Mutating a minibinder against a bacterial DUF2384 domain-containing protein

The target was a DUF2384 domain-containing protein from bacteria, with the sequence: MATLAPEAADRGAVLTAAVARIADLWQWNNGRLGQVLGLSPATVSRLRHGQARLDPASKSFEAGQFLLRLFRSLDALLGSDDDAARRWLEADNLDLGGKPIDHVGTMRGLMGLCDYVDAWRARV

The starting minibinder was: MSEAEKKKDDIIEIQAYMLAYGVDKKLKSLDEKAAKLVKKFLKAVRDGDDDELSLEELEEIKKIIKQ

A model of the two together, with the target as the first chain:
Amino acid sequence: MATLAPEAADRGAVLTAAVARIADLWQWNNGRLGQVLGLSPATVSRLRHGQARLDPASKSFEAGQFLLRLFRSLDALLGSDDDAARRWLEADNLDLGGKPIDHVGTMRGLMGLCDYVDAWRARV
Amino acid sequence: MSEAEKKKDDIIEIQAYMLAYGVDKKLKSLDEKAAKLVKKFLKAVRDGDDDELSLEELEEIKKIIKQ
Repeated sequence: MATLAPEAADRGAVLTAAVARIADLWQWNNGRLGQVLGLSPATVSRLRHGQARLDPASKSFEAGQFLLRLFRSLDALLGSDDDAARRWLEADNLDLGGKPIDHVGTMRGLMGLCDYVDAWRARV
Repeated sequence: MSEAEKKKDDIIEIQAYMLAYGVDKKLKSLDEKAAKLVKKFLKAVRDGDDDELSLEELEEIKKIIKQ
């Protein structure tokens, strides 16, 4: 493992830690986070234990960025209530034709959720 | 890259860093100016009001949290 200087901040390591934290807060298992990132549960386990990092050039990294954006948007919408965010993701939503959490497994679905929540936040 | 896209990218980067390392809990160790700016960021993000934050402010926040 190469030594990393703090100011050269490894964008992969930072995002890895952030998405691992989101998974903890939303009580997601490795399978669910893996569906979002397009990675096996074993790879996700290594990411969550600091034994691997997302590659900034990868689609998994891009998915992680949108997951963080979704987290931020939901956190703002729901007042920093992680339990409420978890329930929102798992509740049937007529505008989405089902549960929001069923959309996180594709990049298009994840991006659409971000847009949907952002549009909701703008409606006041 | 548009100004709006740059702003969203900067906010994402700052939020990732804060989530990963808990920097928001270090507010007492920052000088008054830096603490005020970080608090402004946290409020704007909580309220969903990205327009309260300028690109210049976001660059300064990035410097603060990475030190």

All structures and binding outcomes described here came from computation, and none was measured.

The first mutant was A16F, in the binder's first helix, where alanine lightly brushed the target's Val14, Ala18 and Leu68. Computed binding went down relative to the starting design, and the mutant could not be placed on the target with confidence. Those neighbors are hydrophobic, but there may have been too little room among them for a phenyl ring. The starting design remained the incumbent, meaning the best design so far.

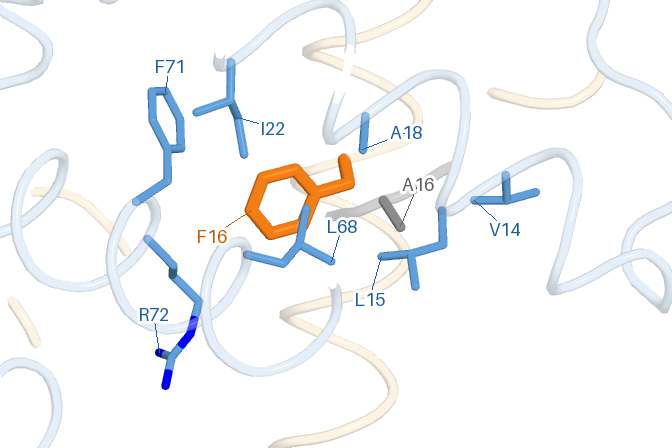
A16F with the target's Val14, Ala18 and Leu68 among the residues drawn; in the close-ups, the old side chain is gray, the new one orange and the target's residues blue. Throughout, dashed lines are the polar contacts of just the one model drawn; only those that persist from model to model count as bonds in the text.

R46P replaced an arginine in the binder's third helix that just grazed the target's Ala76. The mutation was predicted to be tolerated, with no gain to justify keeping it. The binder shifted position, the backbone of Pro46 hydrogen-bonded to the target's Arg121, and binder Ala20 came against target Ala18. The arginine's faint contact was apparently dispensable in this pose.

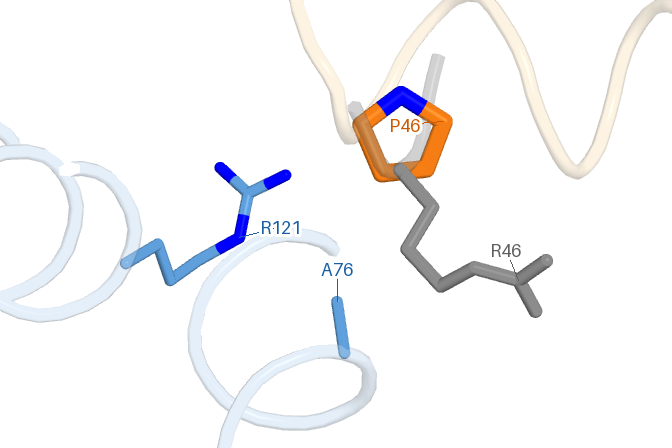
R46P near the target's Ala76 and Arg121, with the old binder laid onto the new pose.

In the binder's second helix, S29T added a methyl group to a serine with no consistent target contact. Computed binding held level, and the incumbent stayed. Threonine did not reach the target either. Elsewhere, binder Ile11 left target Arg72 and binder Tyr21 left target Val14, at no evident net cost.

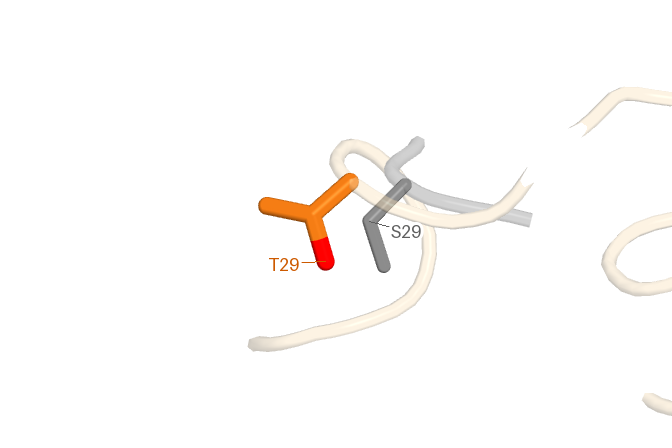
S29T, with no target residue close enough to be drawn.

V45L lengthened a third-helix side chain that rested against the target's Arg72. This was predicted to be tolerated and was not carried forward. In a shifted pose, Leu45 made a backbone hydrogen bond to target Arg121. Meanwhile, the binder's Ile11 and Asp50 lost their packing and salt bridge, respectively, with target Arg72, and binder Ile12 came off target Leu68. The extra hydrophobic bulk seemed to rearrange the interface without improving it.

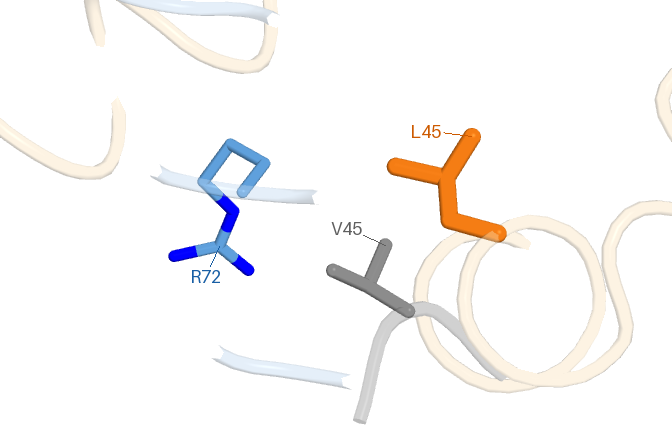
V45L beside the target's Arg72.

E13D shortened a first-helix glutamate that had no lasting contact with the target. Computed binding went up, and this mutant became the incumbent. Asp13 lay against the target's Arg11 and formed a salt bridge with it. Binder Ala20 also gained target Ala18, although binder Ile11 and Ile12 lost target Arg72 and Leu68, respectively. Since both acids carry the same charge, the likely difference was geometry: aspartate, shorter by one methylene and less flexible, may have held its carboxylate where the arginine could pair with it.

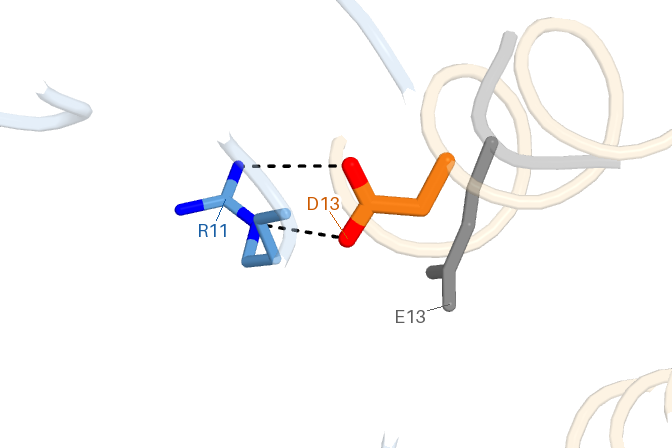
E13D beside the target's Arg11.

On the E13D background, D24I exchanged a second-helix aspartate, which had no regular target partner, for isoleucine. The mutation was predicted to be severely damaging and was discarded. No reliable binding pose emerged. The contacts did not explain this, though losing a charge and adding a beta-branched hydrophobic group might have disturbed the binder's own structure.

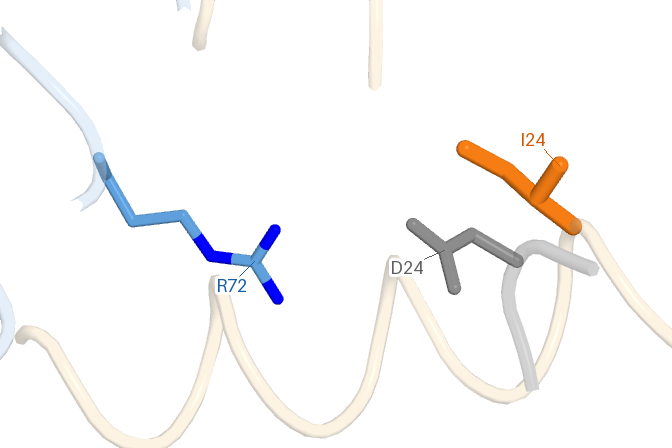
D24I near the target's Arg72, with the mutant laid onto the incumbent's pose.

R46Y put a tyrosine at binder position 46, where the incumbent's arginine hydrogen-bonded through its backbone to the target's Arg121. Computed binding went down sharply, and the modelled complex became uncertain. A backbone bond does not in itself require arginine, and proline had been tolerated here in the starting design. The aromatic ring may have been hard to accommodate, but the contacts left the cause open.

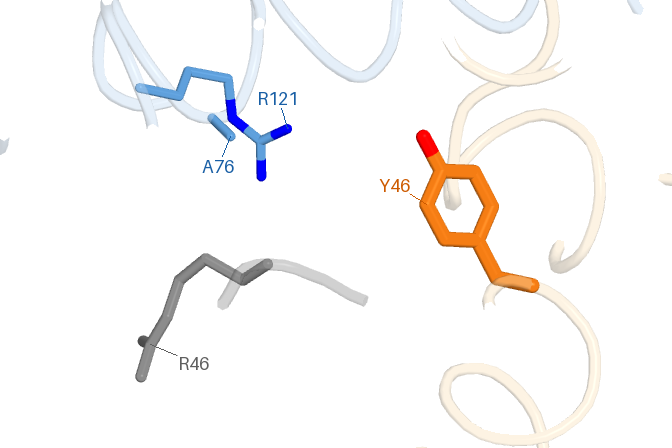
R46Y near the target's Ala76 and Arg121, with the mutant laid onto the incumbent's pose.

With A16R, a long, charged side chain replaced the binder alanine that now lightly touched the target's Val14, Leu15, Ala18 and Leu68. The prediction was that this would be highly damaging, and no trustworthy pose was found. As with phenylalanine, crowding was a plausible cause, here compounded by bringing a charge into a nonpolar patch.

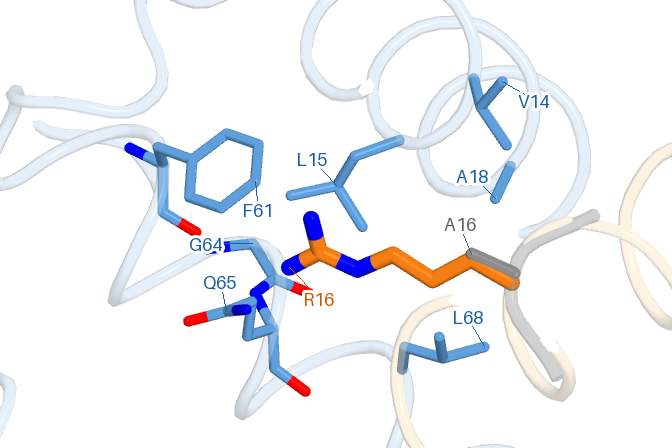
A16R among target residues including Val14, Leu15, Ala18 and Leu68, with the mutant laid onto the incumbent's pose.

Next door in the first helix, Y17R replaced a tyrosine that packed against the target's Val14. Computed binding went down, so the incumbent was retained. The mutant had no well-defined placement on the target. Arginine probably covered the valine less well than a flat ring did, and its charge may have been unwelcome near the target's Arg11.

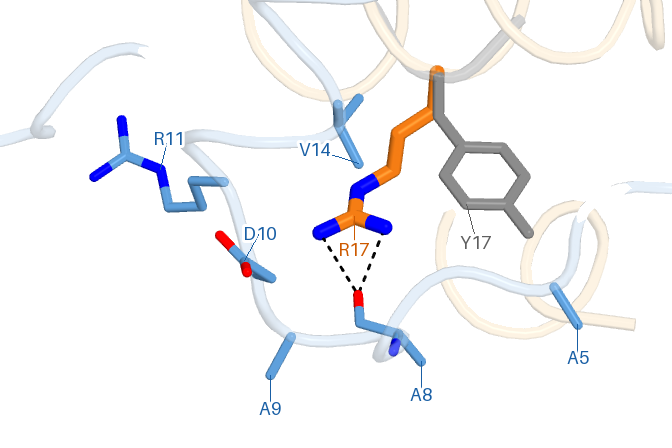
Y17R with nearby target residues including Asp10, Arg11 and Val14.

L19S changed a first-helix leucine that nestled among the target's Ala18, Arg21, Ile22 and Phe71. A large drop in computed binding followed, along with the loss of any dependable pose. Leucine suited this mostly hydrophobic site, where even the arginine offers a nonpolar stem. Serine would presumably have left much of the space empty and set a hydroxyl against greasy surfaces.

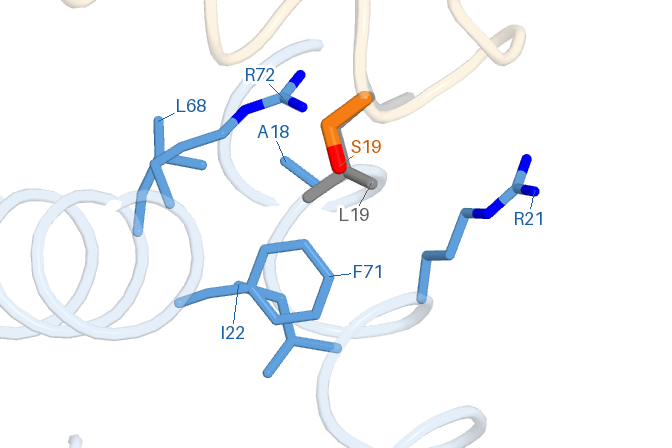
L19S near the target's Ala18, Arg21, Ile22 and Phe71, with the mutant laid onto the incumbent's pose.

A16S added only a hydroxyl to the binder alanine bordering the target's Val14, Leu15, Ala18 and Leu68. It was predicted to be strongly damaging, and the pose was again uncertain. Bulk alone could hardly explain that. Serine favors helices less than alanine does, and its hydroxyl may have lacked a partner among these side chains. Together, the phenylalanine, arginine and serine results suggested that the position needed to be both small and nonpolar.

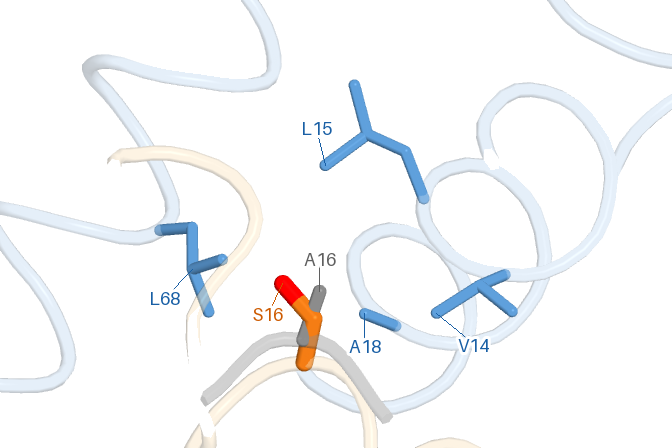
A16S with the target's Val14, Leu15, Ala18 and Leu68.

V45D introduced an acid in the binder's third helix, where the incumbent's valine made only glancing contact with the target's Arg121. The mutation was predicted to be advantageous, making E13D/V45D the incumbent. Asp45 formed a salt bridge with target Arg72 and a backbone hydrogen bond to target Arg121, while binder Tyr21 picked up target Ala5. Leucine had made that backbone bond in the starting design without a net gain, so the charge pairing was the likelier source of the benefit.

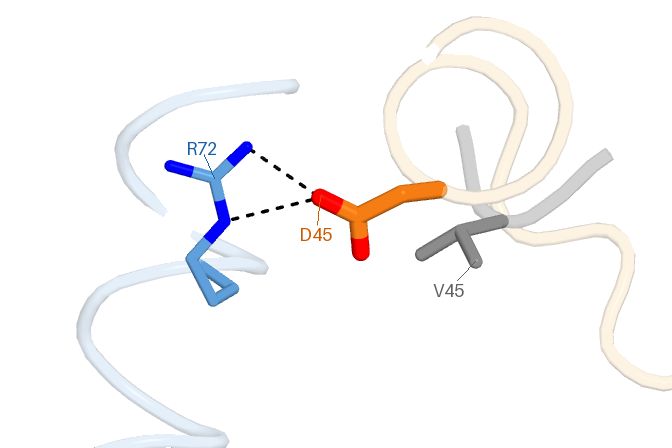
V45D beside the target's Arg72.

At the binder's C-terminus, Q67S trimmed a glutamine that had no persistent contact with the target. Computed binding was essentially unchanged, and the mutation was left behind. Serine also stayed clear of the target, as might be expected of a loose chain end. The binder's Tyr21, Arg46 and Lys66 lost their contacts with the target's Ala5, Arg121 and Ala8, respectively, which suggested that these were not critical.

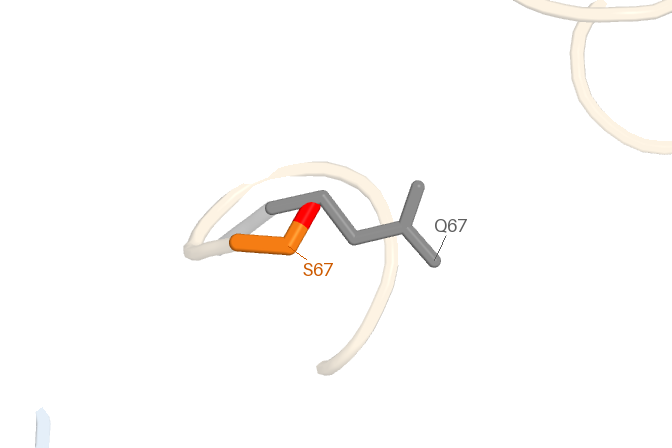
Q67S, with no target residue near enough to be shown.

Y21H swapped the ring of a first-helix tyrosine that lay across the target's Ala5, Pro6, Val14 and Ala17. Computed binding went down steeply. His21 kept no stable contact with the target. Binder Ala20 and Lys66 also came off target Ala18 and Ala8, respectively, and binder Arg46 lost its backbone bond to target Arg121. The smaller, more polar imidazole seemed unable to span the nonpolar surface that tyrosine had covered.

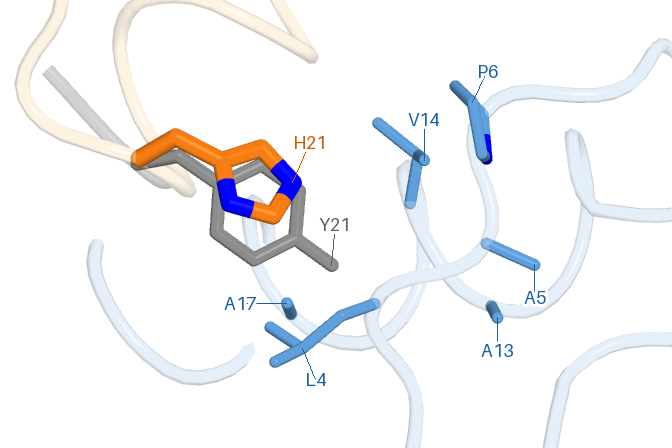
Y21H with target residues including Ala5, Pro6, Val14 and Ala17.

Y21L placed an aliphatic side chain at the same binder position, in place of the ring against the target's Ala5, Pro6, Val14 and Ala17. This was predicted to be very damaging, and the mutant settled into no convincing pose. Hydrophobicity was apparently not enough, which pointed to tyrosine's reach and broad, flat face as the useful features.

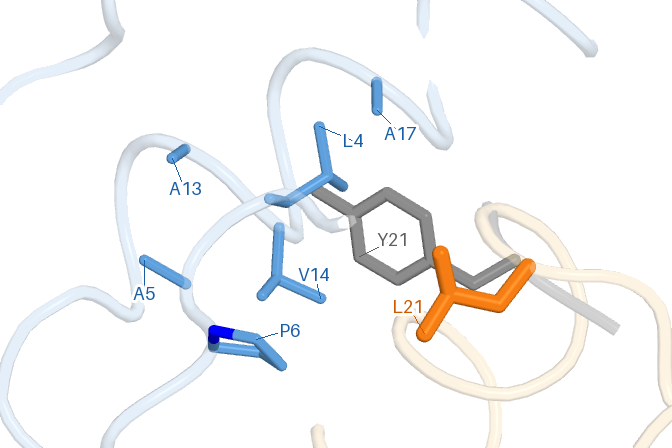
Y21L with target residues including Ala5, Pro6, Val14 and Ala17.

L19N substituted a polar side chain of similar size for the binder leucine seated among the target's Ala18, Arg21, Ile22 and Phe71. Computed binding went far down, with no credible pose remaining. An amide is costly to strip of water unless it finds new hydrogen-bond partners. Since both asparagine and serine had fared badly, nonpolar character seemed to matter here, beyond simply filling the space.

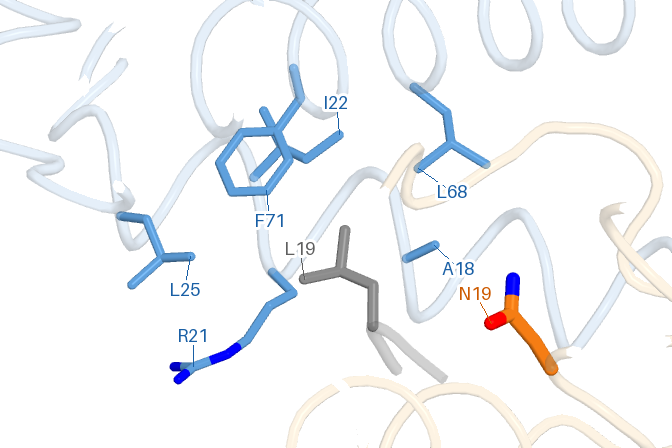
L19N near the target's Ala18, Arg21, Ile22 and Phe71, with the mutant laid onto the incumbent's pose.

In the binder's fourth helix, K66W replaced a lysine that touched the target's Ala8 and hydrogen-bonded to its backbone. The mutation was predicted to be damaging and was not kept. Tryptophan preserved both interactions, although binder Tyr21 lost target Ala5. That contact had been lost harmlessly in Q67S, so the contacts gave no clear explanation. Removing a positive charge near the target's Asp10 was one possibility.

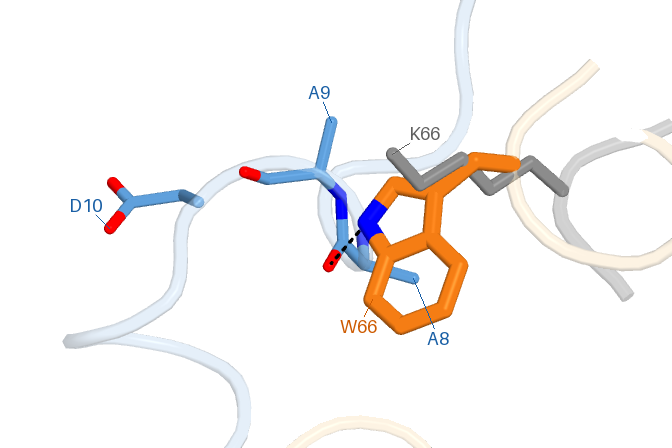
K66W with the target's Ala8, Ala9 and Asp10.

Y21N put a short amide where the binder's tyrosine covered the target's Ala5, Pro6, Val14 and Ala17. Computed binding went down, though less than with histidine or leucine, and E13D/V45D remained the incumbent. Asn21 did not hold any target contact, consistent with a need for a large ring here. Why it cost less than the other replacements was not evident from the contacts.

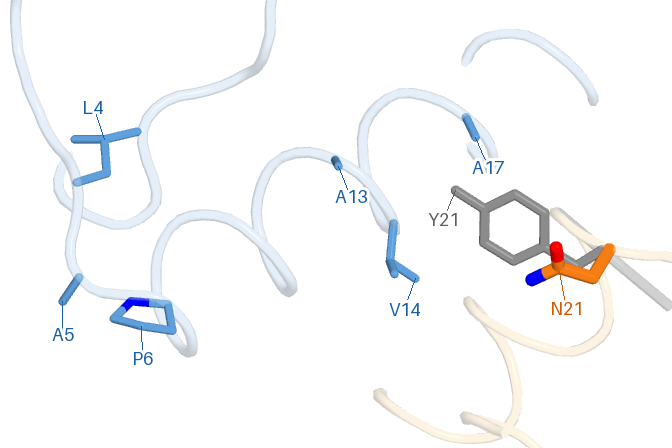
Y21N with target residues including Ala5, Pro6, Val14 and Ala17.

I12L moved the branch point of a first-helix side chain that leaned on the target's Gln65. Computed binding went up, and the mutant took over as the incumbent. Leu12 packed against both Gln65 and Leu68 of the target, and binder Asp9 gained a salt bridge with target Arg11. The binder's Tyr21 and Lys66 gave up their packing on target Ala5 and Ala8, respectively. Leucine branches farther from the backbone and suits helices better than isoleucine, which may have let this helix sit more snugly.

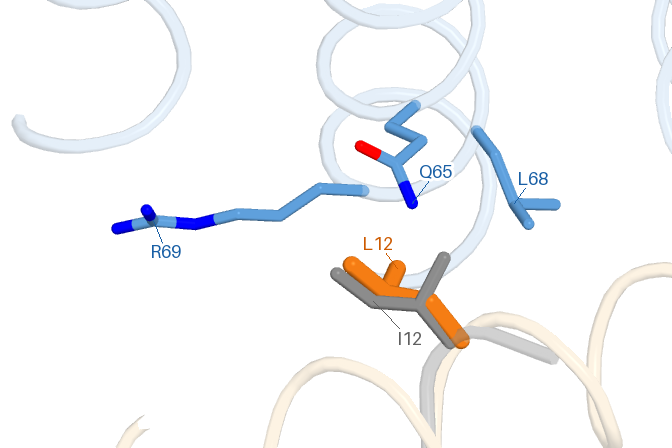
I12L with the target's Gln65, Leu68 and Arg69.

The best design overall was I12L/E13D/V45D, which had a confidently modelled interface and far better predicted binding than the starting design. Its sequence was: MSEAEKKKDDILDIQAYMLAYGVDKKLKSLDEKAAKLVKKFLKADRDGDDDELSLEELEEIKKIIKQ

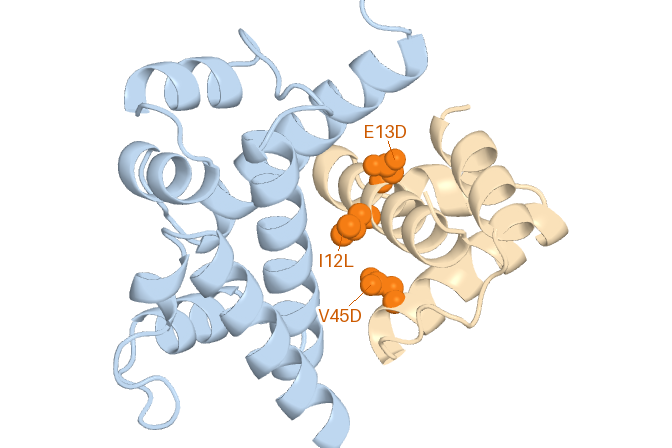
The whole final complex, with the target pale blue, the binder pale orange and the side chains that differ from the start as orange spheres.

Taken together, the predictions favored a binder whose first helix laid closely fitting hydrophobic side chains on the target's helices. That meant leucine at binder position 19 for the target's Ala18, Arg21, Ile22 and Phe71, and alanine at position 16 against target Leu15. It also meant tyrosine at position 17 over target Val14, tyrosine at position 21 over target Val14 and Ala17, and leucine at position 12 against target Gln65 and Leu68. Binder Ala20, never mutated, added packing on target Ala17 and Ala18.

Around that core, the predictions favored short acidic side chains facing the target's arginines, with binder Asp13 paired to Arg11 and binder Asp45 to Arg72. The binder's Asp9 and Gln15, neither of them mutated, reinforced the same sites: Asp9 reached target Arg11 and Gln65, and Gln15 hydrogen-bonded to target Arg72. The backbone at binder positions 45 and 46 engaged target Arg121, and binder Lys66 formed a salt bridge with target Asp10.

The changes to avoid, by these predictions, were added bulk or polarity at binder position 16, polar residues at 19, arginine at 17, and smaller substitutes for the tyrosine at 21. Isoleucine at 24, tyrosine at 46 and tryptophan at 66 were also disfavored, for less certain reasons. Conservative changes at binder positions 29 and 67, away from the target, made little difference to computed binding.